# An antibody Fv against a Chloroflexota single-stranded DNA-binding protein

The surface this antibody covers consists mostly of beta strands, their adjoining loops and the tip of the C-terminal tail. It belongs to a single-stranded DNA-binding protein from Chloroflexota and mixes exposed aromatic rings with charged side chains.

Target sequence: MVSLNKLMLIGNVGTDPDMRYTPNGKAVTTFRLAVTRRFNGPDGEKQDDTEWFTAVTWNALAEQCSQWLTKGRRVFVEGRIKSNSWTGADGVTRFSNEIIASRVLFLDRGENQSNGGERQPVAAQASPDSQESSPSQGSEEDLPW

Starting Fv: VH: QVQLQESGPGLVKPSETLSLTCTVSGFDIDFNYIHWVRQAPGKGLEWLGVIIYNGKTYYNTPFTSRLTISVDTSKNQFSLKLSSVTAADTAVYYCARDQQQYFSHWGQGTLVTVSS VL: EIVLTQSPDFQSVTPKEKVTITCRASQSVKNFLHWYQQKPDQSPKLLIKHASTLESGIPSRFSGSGSGTDFTLTINSLEAEDAATYYCQQGMLGKATFGQGTKLEIK

Structure prediction before any mutation:
Amino acid sequence: MVSLNKLMLIGNVGTDPDMRYTPNGKAVTTFRLAVTRRFNGPDGEKQDDTEWFTAVTWNALAEQCSQWLTKGRRVFVEGRIKSNSWTGADGVTRFSNEIIASRVLFLDRGENQSNGGERQPVAAQASPDSQESSPSQGSEEDLPW
Amino acid sequence: QVQLQESGPGLVKPSETLSLTCTVSGFDIDFNYIHWVRQAPGKGLEWLGVIIYNGKTYYNTPFTSRLTISVDTSKNQFSLKLSSVTAADTAVYYCARDQQQYFSHWGQGTLVTVSS
Amino acid sequence: EIVLTQSPDFQSVTPKEKVTITCRASQSVKNFLHWYQQKPDQSPKLLIKHASTLESGIPSRFSGSGSGTDFTLTINSLEAEDAATYYCQQGMLGKATFGQGTKLEIK
């Protein structure tokens, strides 16, 4: 049986990366990603449509993202989509669009790179361990994914 | 600038439900981990629980049956409810913002006394 | 559950002396251990994050060290304003626990 779940996004990092460890010692880093498109509205005015995703990165990719990402950076993210919704105590339905990342490219405009040359990697990729989590072989622990 | 402010009744009767709110500003409420921590008079800090960006909650084990943490995004508020309180629940209650597993910002705290 | 045990519970110290407070975790927390200072009637204040990184605005006489299960907060040349209670905290696994606290007083 063959299935495909692939999502590719370019956008801006909306939060500093949040790195944590699972009970079995795997690193996980999350960050918010704003993906914006511009279009003409009914009155001919240019309008922006921003979609927010939570990027989830594992193991070596998580460590690289934690080290190199900052709020405001522009990135390409490739992975699989996982959508969640839930309703809070206020009755408002909230959505969490998650991308379980396999690859992150830093589409650098360099503002935070004043330190005598670019030290960031050209690309960060998930290790095979991170992609092994995609088949859902083990249960996820108490952390957000 | 990040701010957190706890509020709620300072006095709660035994067996009733303690209800507090944490009003936040200066950060996106939908993208954060908010924790509740309490401190009984003269005692140490005790972690109660957390609500994370996707609405999941995690509670300290002794409180799993009595504690509810929730969020109201229309009011920029996080809520704590602790049911069936006793005098042992008398404490200063804090909310705190989690950044990379440490608490960089704390509210000022609010004292709740459980007394007849 | 990860239990944090601080030592000592209480210490009376002379100004300008070096003070060492330890925190032992029941299992490895890697470098995800943090230190706070709390003065009476105040909220805790972050001093050290990730075992050894000094928080912005904290005097350089404070330092932290350790990894895994054994951690140390050091105050080089204690000042009168450092009289407070100090807590270690771990946040590994998305849940937090605190040490029981160490109260420092000035002689």
């Amino acid at each position: 049986m063959v299935s495909l779940n692939k999502l590719m996004l370019i956008g801006n990092v909306g939060t500093d990366p949040d790195m944590r460890y699972t009970p079995n010692g795997k690193a996980v880093t999350t960050f918010r990603l704003a993906v914006t498109r511009r279009f003409n509205g009914p009155d001919g005015e240019k309008q922006d449509d921003t979609e927010w995703f939570t990027a989830v990165t594992w193991n070596a990719l998580a460590e690289q993202c934690s080290q190199w990402l900052t709020k405001g950076r522009r990135v390409f993210v490739e992975g699989r989509i996982k959508s969640n919704s839930w309703t809070g105590a206020d009755g408002v339905t909230r959505f969490s669009n998650e991308i379980i990342a396999s690859r992150v490219l830093f589409l650098d405009r360099g503002e935070n790179q004043s330190n005598g040359g670019e030290r960031q990697p050209v690309a960060a990729q998930a290790s095979p361990d991170s992609q092994e989590s995609s088949p859902s072989q083990g249960s996820e622990e108490d952390l957000p994914w | 600038q990040v701010q957190l402010q706890e509020s709620g009744p300072g006095l709660v009767k035994p067996s009733e439900t303690l209800s507090l709110t944490c009003t936040v500003s200066g950060f996106d409420i939908d993208f954060n981990y908010i924790h509740w921590v309490r401190q009984a008079p003269g005692k140490g800090l005790e972690w109660l629980g957390v609500i994370i960006y996707n609405g999941k909650t995690y509670y300290n084990t002794p409180f799993t049956s009595r504690l509810t943490i929730s969020v109201d995004t229309s009011k920029n508020q996080f809520s704590l409810k602790l049911s069936s309180v006793t005098a042992a629940d008398t404490a200063v209650y804090y909310c705190a913002r989690d950044q990379q597993q440490y608490f960089s910002h704390w509210g000022q705290g609010t004292l709740v006394t459980v007394s007849s | 559950e990860i239990v944090l045990t601080q030592s000592p519970d209480f210490q009376s110290v002379t100004p300008k002396e070096k003070v060492t407070i330890t925190c032992r975790a029941s299992q490895s927390v890697k470098n995800f251990l943090h230190w706070y200072q709390q003065k009476p009637d105040q909220s805790p204040k972050l001093l050290i994050k990730h075992a050894s990184t000094l928080e912005s605005g904290i005097p350089s006489r404070f330092s932290g060290s350790g990894s895994g299960t054994d951690f140390t907060l050091t105050i080089n040349s204690l000042e009168a304003e450092d009289a407070a209670t100090y807590y270690c905290q771990q946040g590994m696994l998305g849940k937090a626990t605190f040490g029981q606290g160490t109260k420092l007083e000035i002689k």

Residues are numbered sequentially along each chain, not by an antibody convention. Every structure here, and every gain, loss or tie, is computed rather than measured. Each round modifies the baseline, meaning the best design so far.

## The heavy-chain loops and the light-chain CDR3

Round 1 pairs heavy-chain N54K with light-chain M92K. The asparagine's backbone hydrogen-bonds to target W86, and the methionine rests against target Y21. Predicted affinity decreases sharply, and the Fv cannot be placed reliably. Added positive charge may suit this arginine-bearing surface poorly, but either lysine could be responsible.

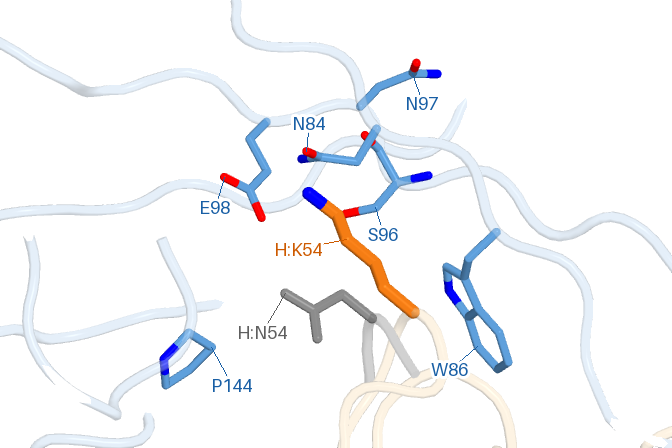
Heavy-chain N54K is overlaid on the earlier pose near target W86 and E98, with the old side chain gray, the new one orange and target residues blue. These views use one predicted model apiece and draw its polar contacts as dashes; some don't hold up in repeat predictions, and the text doesn't count them.

Round 2 combines heavy-chain D98K with light-chain G91M. The aspartate forms a salt bridge with target R20, while the glycine has no consistent partner. The pair is predicted to impair binding severely. No dependable pose emerges, plausibly because lysine turns attraction to the arginine into repulsion, although the methionine may contribute.

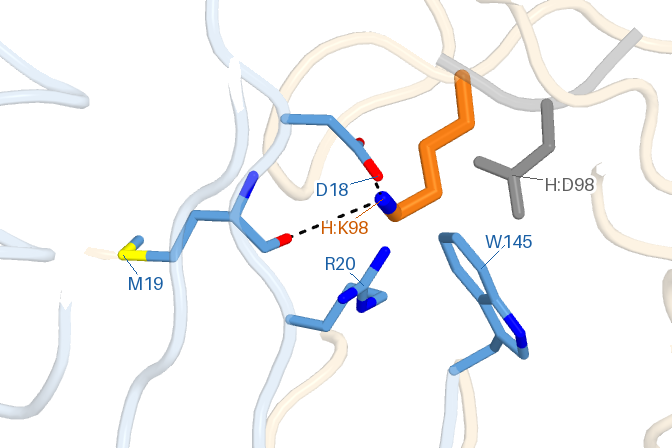
Heavy-chain D98K is shown with target D18, M19 and R20.

Round 3 tries heavy-chain N54S, at the backbone bond to target W86, and light-chain G94D, at a glycine without steady contacts. Predicted affinity is essentially unchanged, so the baseline stays. The serine grazes target N84, W86 and E98, and the aspartate grazes target P23. The W86 bond disappears, as does one from heavy-chain Y53 to target E98, suggesting that neither is essential.

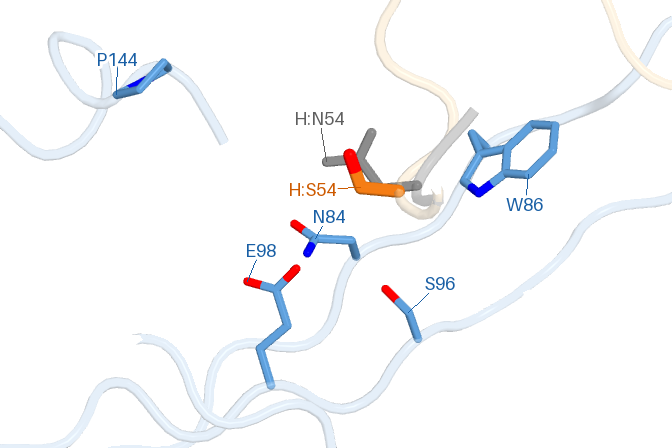
Heavy-chain N54S is shown with target N84, W86 and E98.

Round 4 makes light-chain L93V. The leucine lies against target P23 and shares a backbone-to-backbone hydrogen bond with target Y21. The replacement is computed to be neutral and is not kept. Valine loses the bond but retains the proline contact, for which a shorter branch apparently suffices.

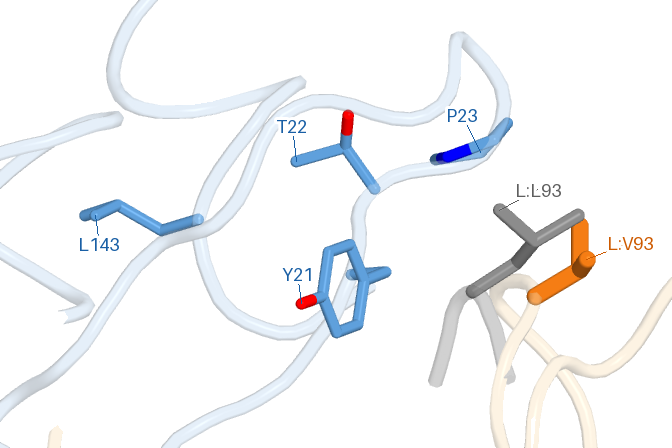
Light-chain L93V is shown with target Y21, T22 and P23.

## Around target D18, R32 and W86

Round 5 introduces heavy-chain G55V/Q99Y. The glycine only brushes target W86, and the glutamine has no stable contact. The modelled interface improves, and this design becomes the baseline.

The valine now sits against target W86, while the tyrosine meets target D18 and hydrogen-bonds to the backbone of target P17. The pose shifts: heavy-chain Y53 trades target T54 and E98 for T30, and heavy-chain Y58 reaches target P144. Both larger side chains may cover previously unused surface, but this round cannot divide the credit.

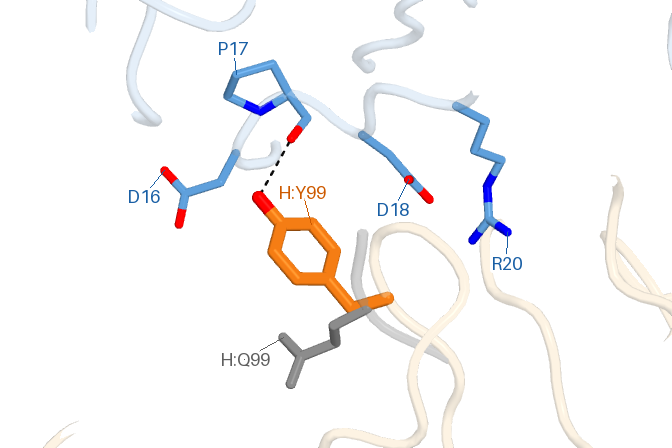
Heavy-chain Q99Y is shown with target P17 and D18.

Round 6 joins heavy-chain F31T to light-chain M92F. The original phenylalanine nestles among target T15, T30, F31 and R32, while the methionine now only skims target Y21, T22 and P23. The combination is computed to be strongly unfavorable and yields no trustworthy pose. Threonine may be too small to replace the ring, though its effect is not isolated.

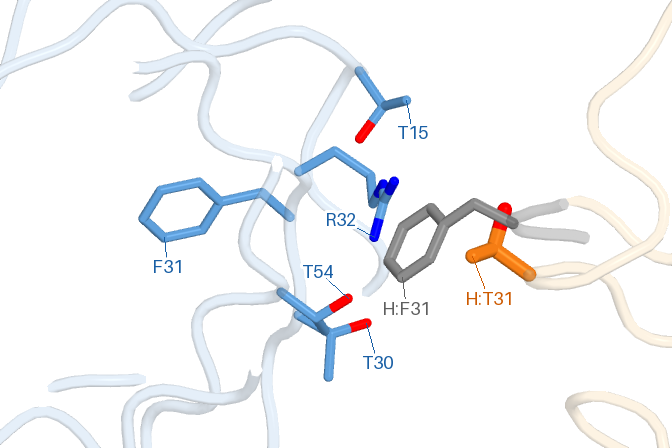
Heavy-chain F31T is shown with target T15, T30, F31 and R32.

Round 7 tests heavy-chain N54Y/V55Q. The asparagine lightly touches target R94, and the valine leans on target W86. The modelled interface deteriorates badly, leaving the Fv's placement uncertain. Two larger neighbors might crowd the loop, but no contacts are available to confirm this.

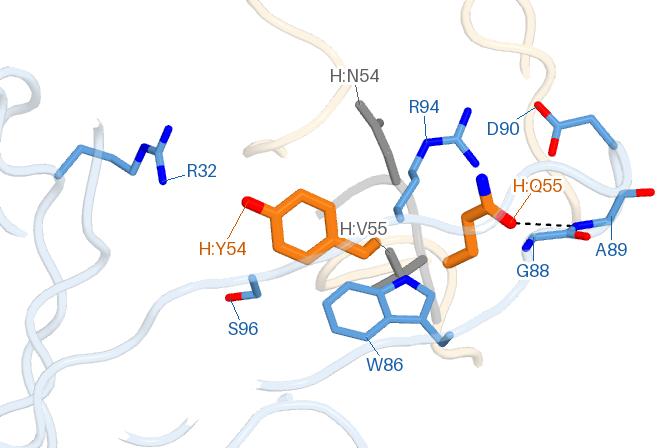
Heavy-chain N54Y/V55Q is shown with target W86, D90 and R94.

## Target R20, Y21 and their surroundings

Round 8 makes light-chain F32H, changing a ring that contacts target R20 and Y21. Predicted affinity holds about level, and phenylalanine stays. Histidine keeps the Y21 contact, while heavy-chain Q100 gains contacts with target P17 and D18. A more polar ring seems able to serve here.

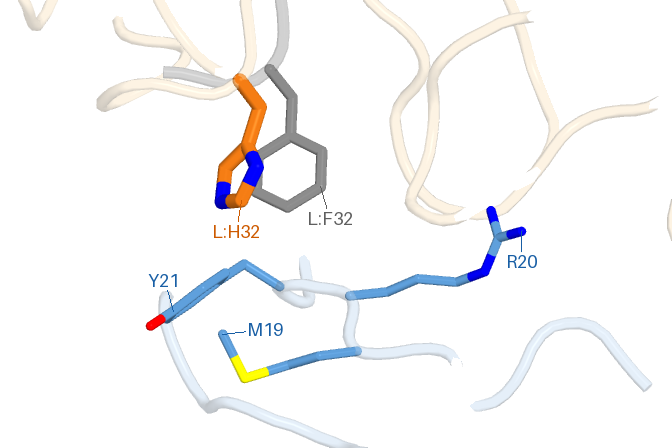
Light-chain F32H is shown with target M19, R20 and Y21.

Round 9 combines heavy-chain Y33Q with light-chain M92L. The tyrosine spans target R20 and P144, whereas the methionine sits loosely by target Y21 through P23. These replacements are predicted to diminish binding greatly, and no reliable pose results. Losing a ring that bridges strand and tail is a likely cause, although leucine cannot be excluded.

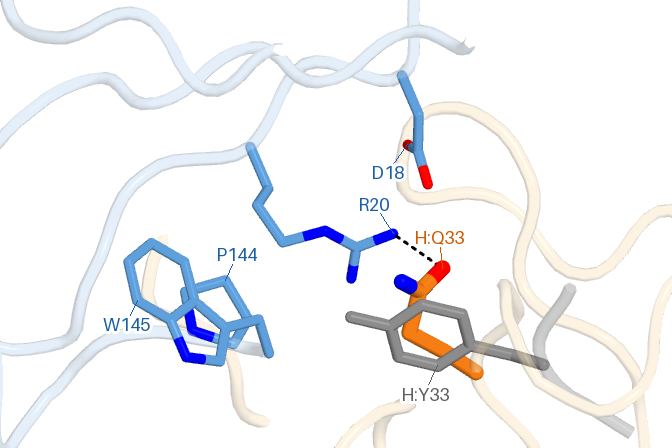
Heavy-chain Y33Q is shown with target R20 and P144.

Round 10 tries heavy-chain K56G/Y99D. The lysine lies along target W145, and the tyrosine engages target P17 and D18. Predicted affinity decreases steeply, with no credible placement. Glycine removes the side chain facing the tail, and aspartate brings negative charge toward target D16 and D18; either could be costly.

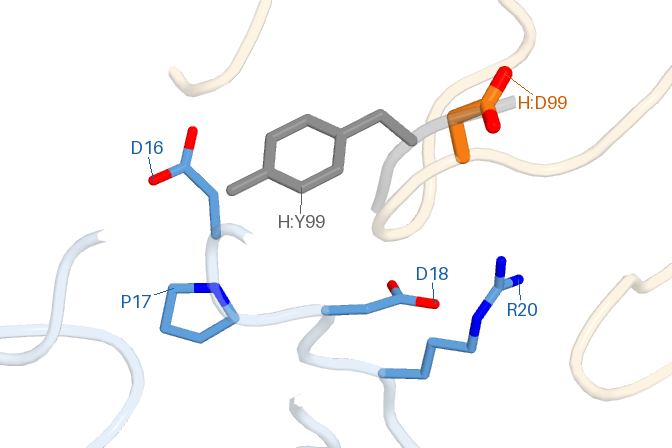
Heavy-chain Y99D is shown with target D16, P17 and D18.

Round 11 pairs heavy-chain F31N with light-chain K30Y. The phenylalanine covers the patch around target R32, and the lysine touches target G25. The pair is predicted to impair binding heavily, and the pose is unresolved. As in round 6, a small polar group may substitute poorly for the ring, but a second replacement again clouds the inference.

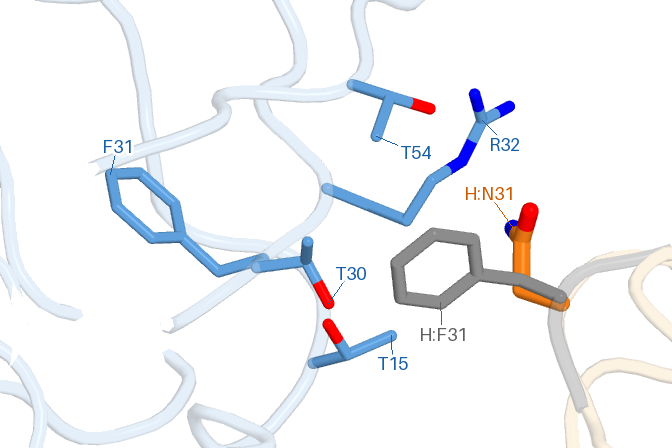
Heavy-chain F31N is overlaid on the earlier pose near target T15, T30 and R32.

Round 12 makes light-chain L93G. In this baseline, the leucine contacts target P23 and P144 but lacks its original backbone bond to target Y21. The replacement is predicted to boost binding and is carried forward.

The backbone bond returns and light-chain M92 settles against target Y21, although heavy-chain F31 keeps only target R32. Glycine may let the loop fit the shifted pose more closely. The bond alone is probably not the explanation, since round 4 loses it without penalty.

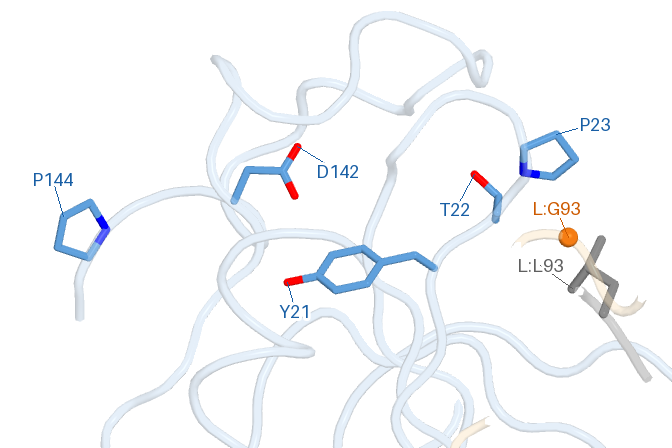
Light-chain L93G is shown with target Y21, P23 and P144.

## The strand faces and the target's tail

Round 13 introduces heavy-chain Y53W/Y99Q. The first tyrosine hydrogen-bonds to target T30, and the second holds target P17 and D18. The modelled interface deteriorates markedly. Tryptophan contacts target T30, T54 and W145, but glutamine merely brushes target R20, and heavy-chain Q101 loses its bond to the backbone of target Y21. The new packing apparently cannot offset these losses.

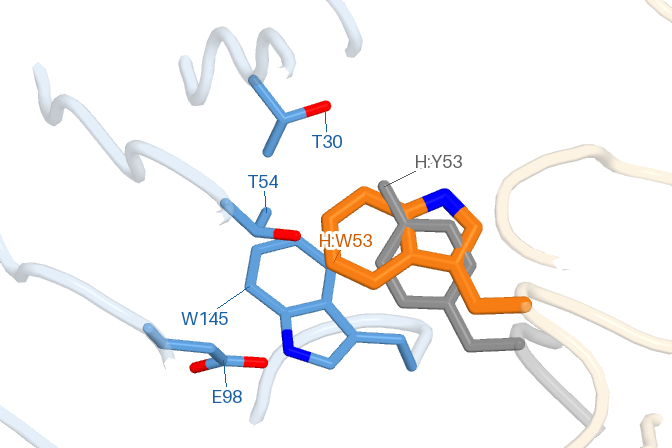
Heavy-chain Y53W is shown with target T30, T54 and W145.

Round 14 combines heavy-chain F31W with light-chain M92F, at residues touching target R32 and Y21 respectively. Predicted affinity increases, and both replacements enter the baseline. The partners stay the same, so the contacts alone do not explain the gain. A broader ring against arginine and an aromatic pairing with tyrosine are both plausible reasons. Light-chain M92F also appears in round 6, which now points toward the threonine as the problem there.

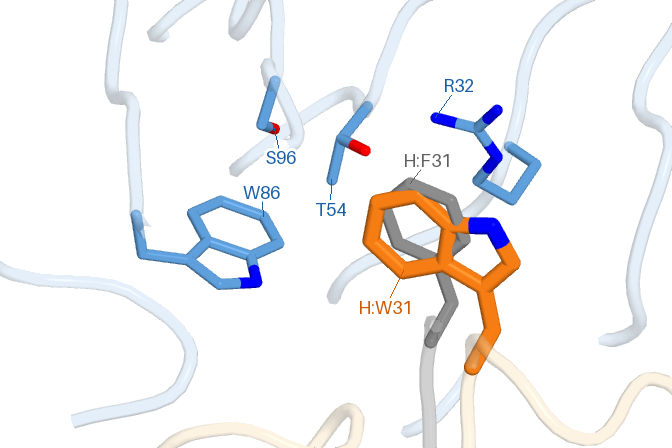
Heavy-chain F31W is shown with target R32, T54 and W86.

Round 15 makes heavy-chain V55G, reverting the valine that rests on target W86. The change is computed to be roughly neutral, and valine stays. Glycine scarcely reaches W86, while heavy-chain W31 gains target T15, T30 and F31. Valine seems dispensable in this setting, suggesting that heavy-chain Q99Y matters more in round 5.

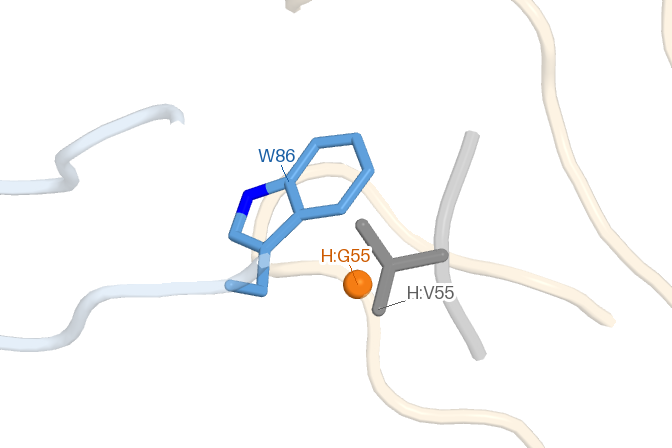
Heavy-chain V55G is shown with target W86.

Round 16 tests heavy-chain K56E, at the lysine lying against target W145. It is predicted to diminish binding drastically, and no convincing pose remains. The target's tail is rich in acidic residues, including D142, so repulsion of the glutamate is a reasonable inference.

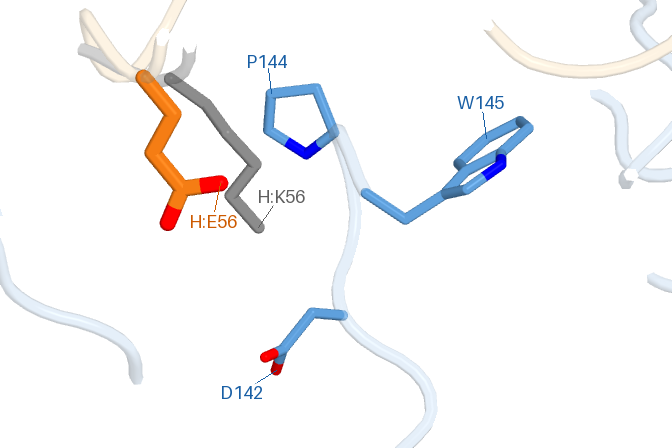
Heavy-chain K56E is overlaid on the earlier pose near target D142, P144 and W145.

## The whole interface

The best design carries heavy-chain F31W/G55V/Q99Y and light-chain M92F/L93G, which together are predicted to improve binding greatly over the start.

Final Fv: VH: QVQLQESGPGLVKPSETLSLTCTVSGFDIDWNYIHWVRQAPGKGLEWLGVIIYNVKTYYNTPFTSRLTISVDTSKNQFSLKLSSVTAADTAVYYCARDYQQYFSHWGQGTLVTVSS VL: EIVLTQSPDFQSVTPKEKVTITCRASQSVKNFLHWYQQKPDQSPKLLIKHASTLESGIPSRFSGSGSGTDFTLTINSLEAEDAATYYCQQGFGGKATFGQGTKLEIK

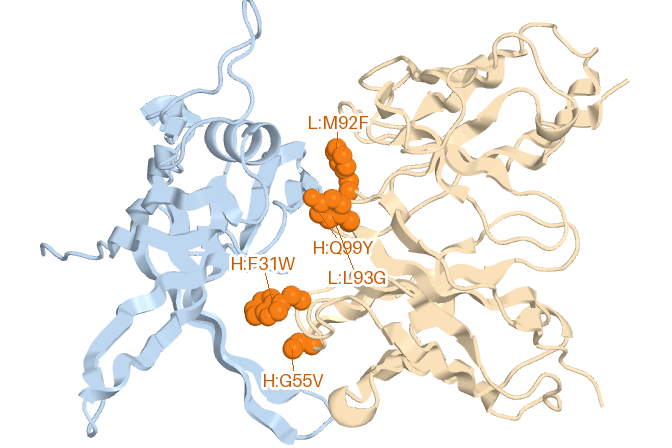
The final complex has the target in pale blue and the binder in pale orange, with side chains that differ from the start as orange spheres.

The predictions favor a binder that follows the target from P17 to Y21. Heavy-chain Y99 supplies a hydrogen-bonding ring at target P17 and D18, while acidic D98, aromatic Y33 and polar Q101 of the heavy chain surround target R20. Target Y21 suits rings at light-chain positions 32 and 92, with glycine at 93 pairing with its backbone. Farther out, the models favor a large aromatic at heavy-chain 31 against target R32, and lysine at heavy-chain 56 beside the tail. Heavy-chain 55 accepts valine or glycine.

The clearest thing to avoid is negative charge at heavy-chain 56. Less certainly, because the evidence comes from paired replacements, the predictions also disfavor heavy-chain changes that reverse the charge at 98, put bulky residues at 54, or remove the rings at 31, 33 and 99.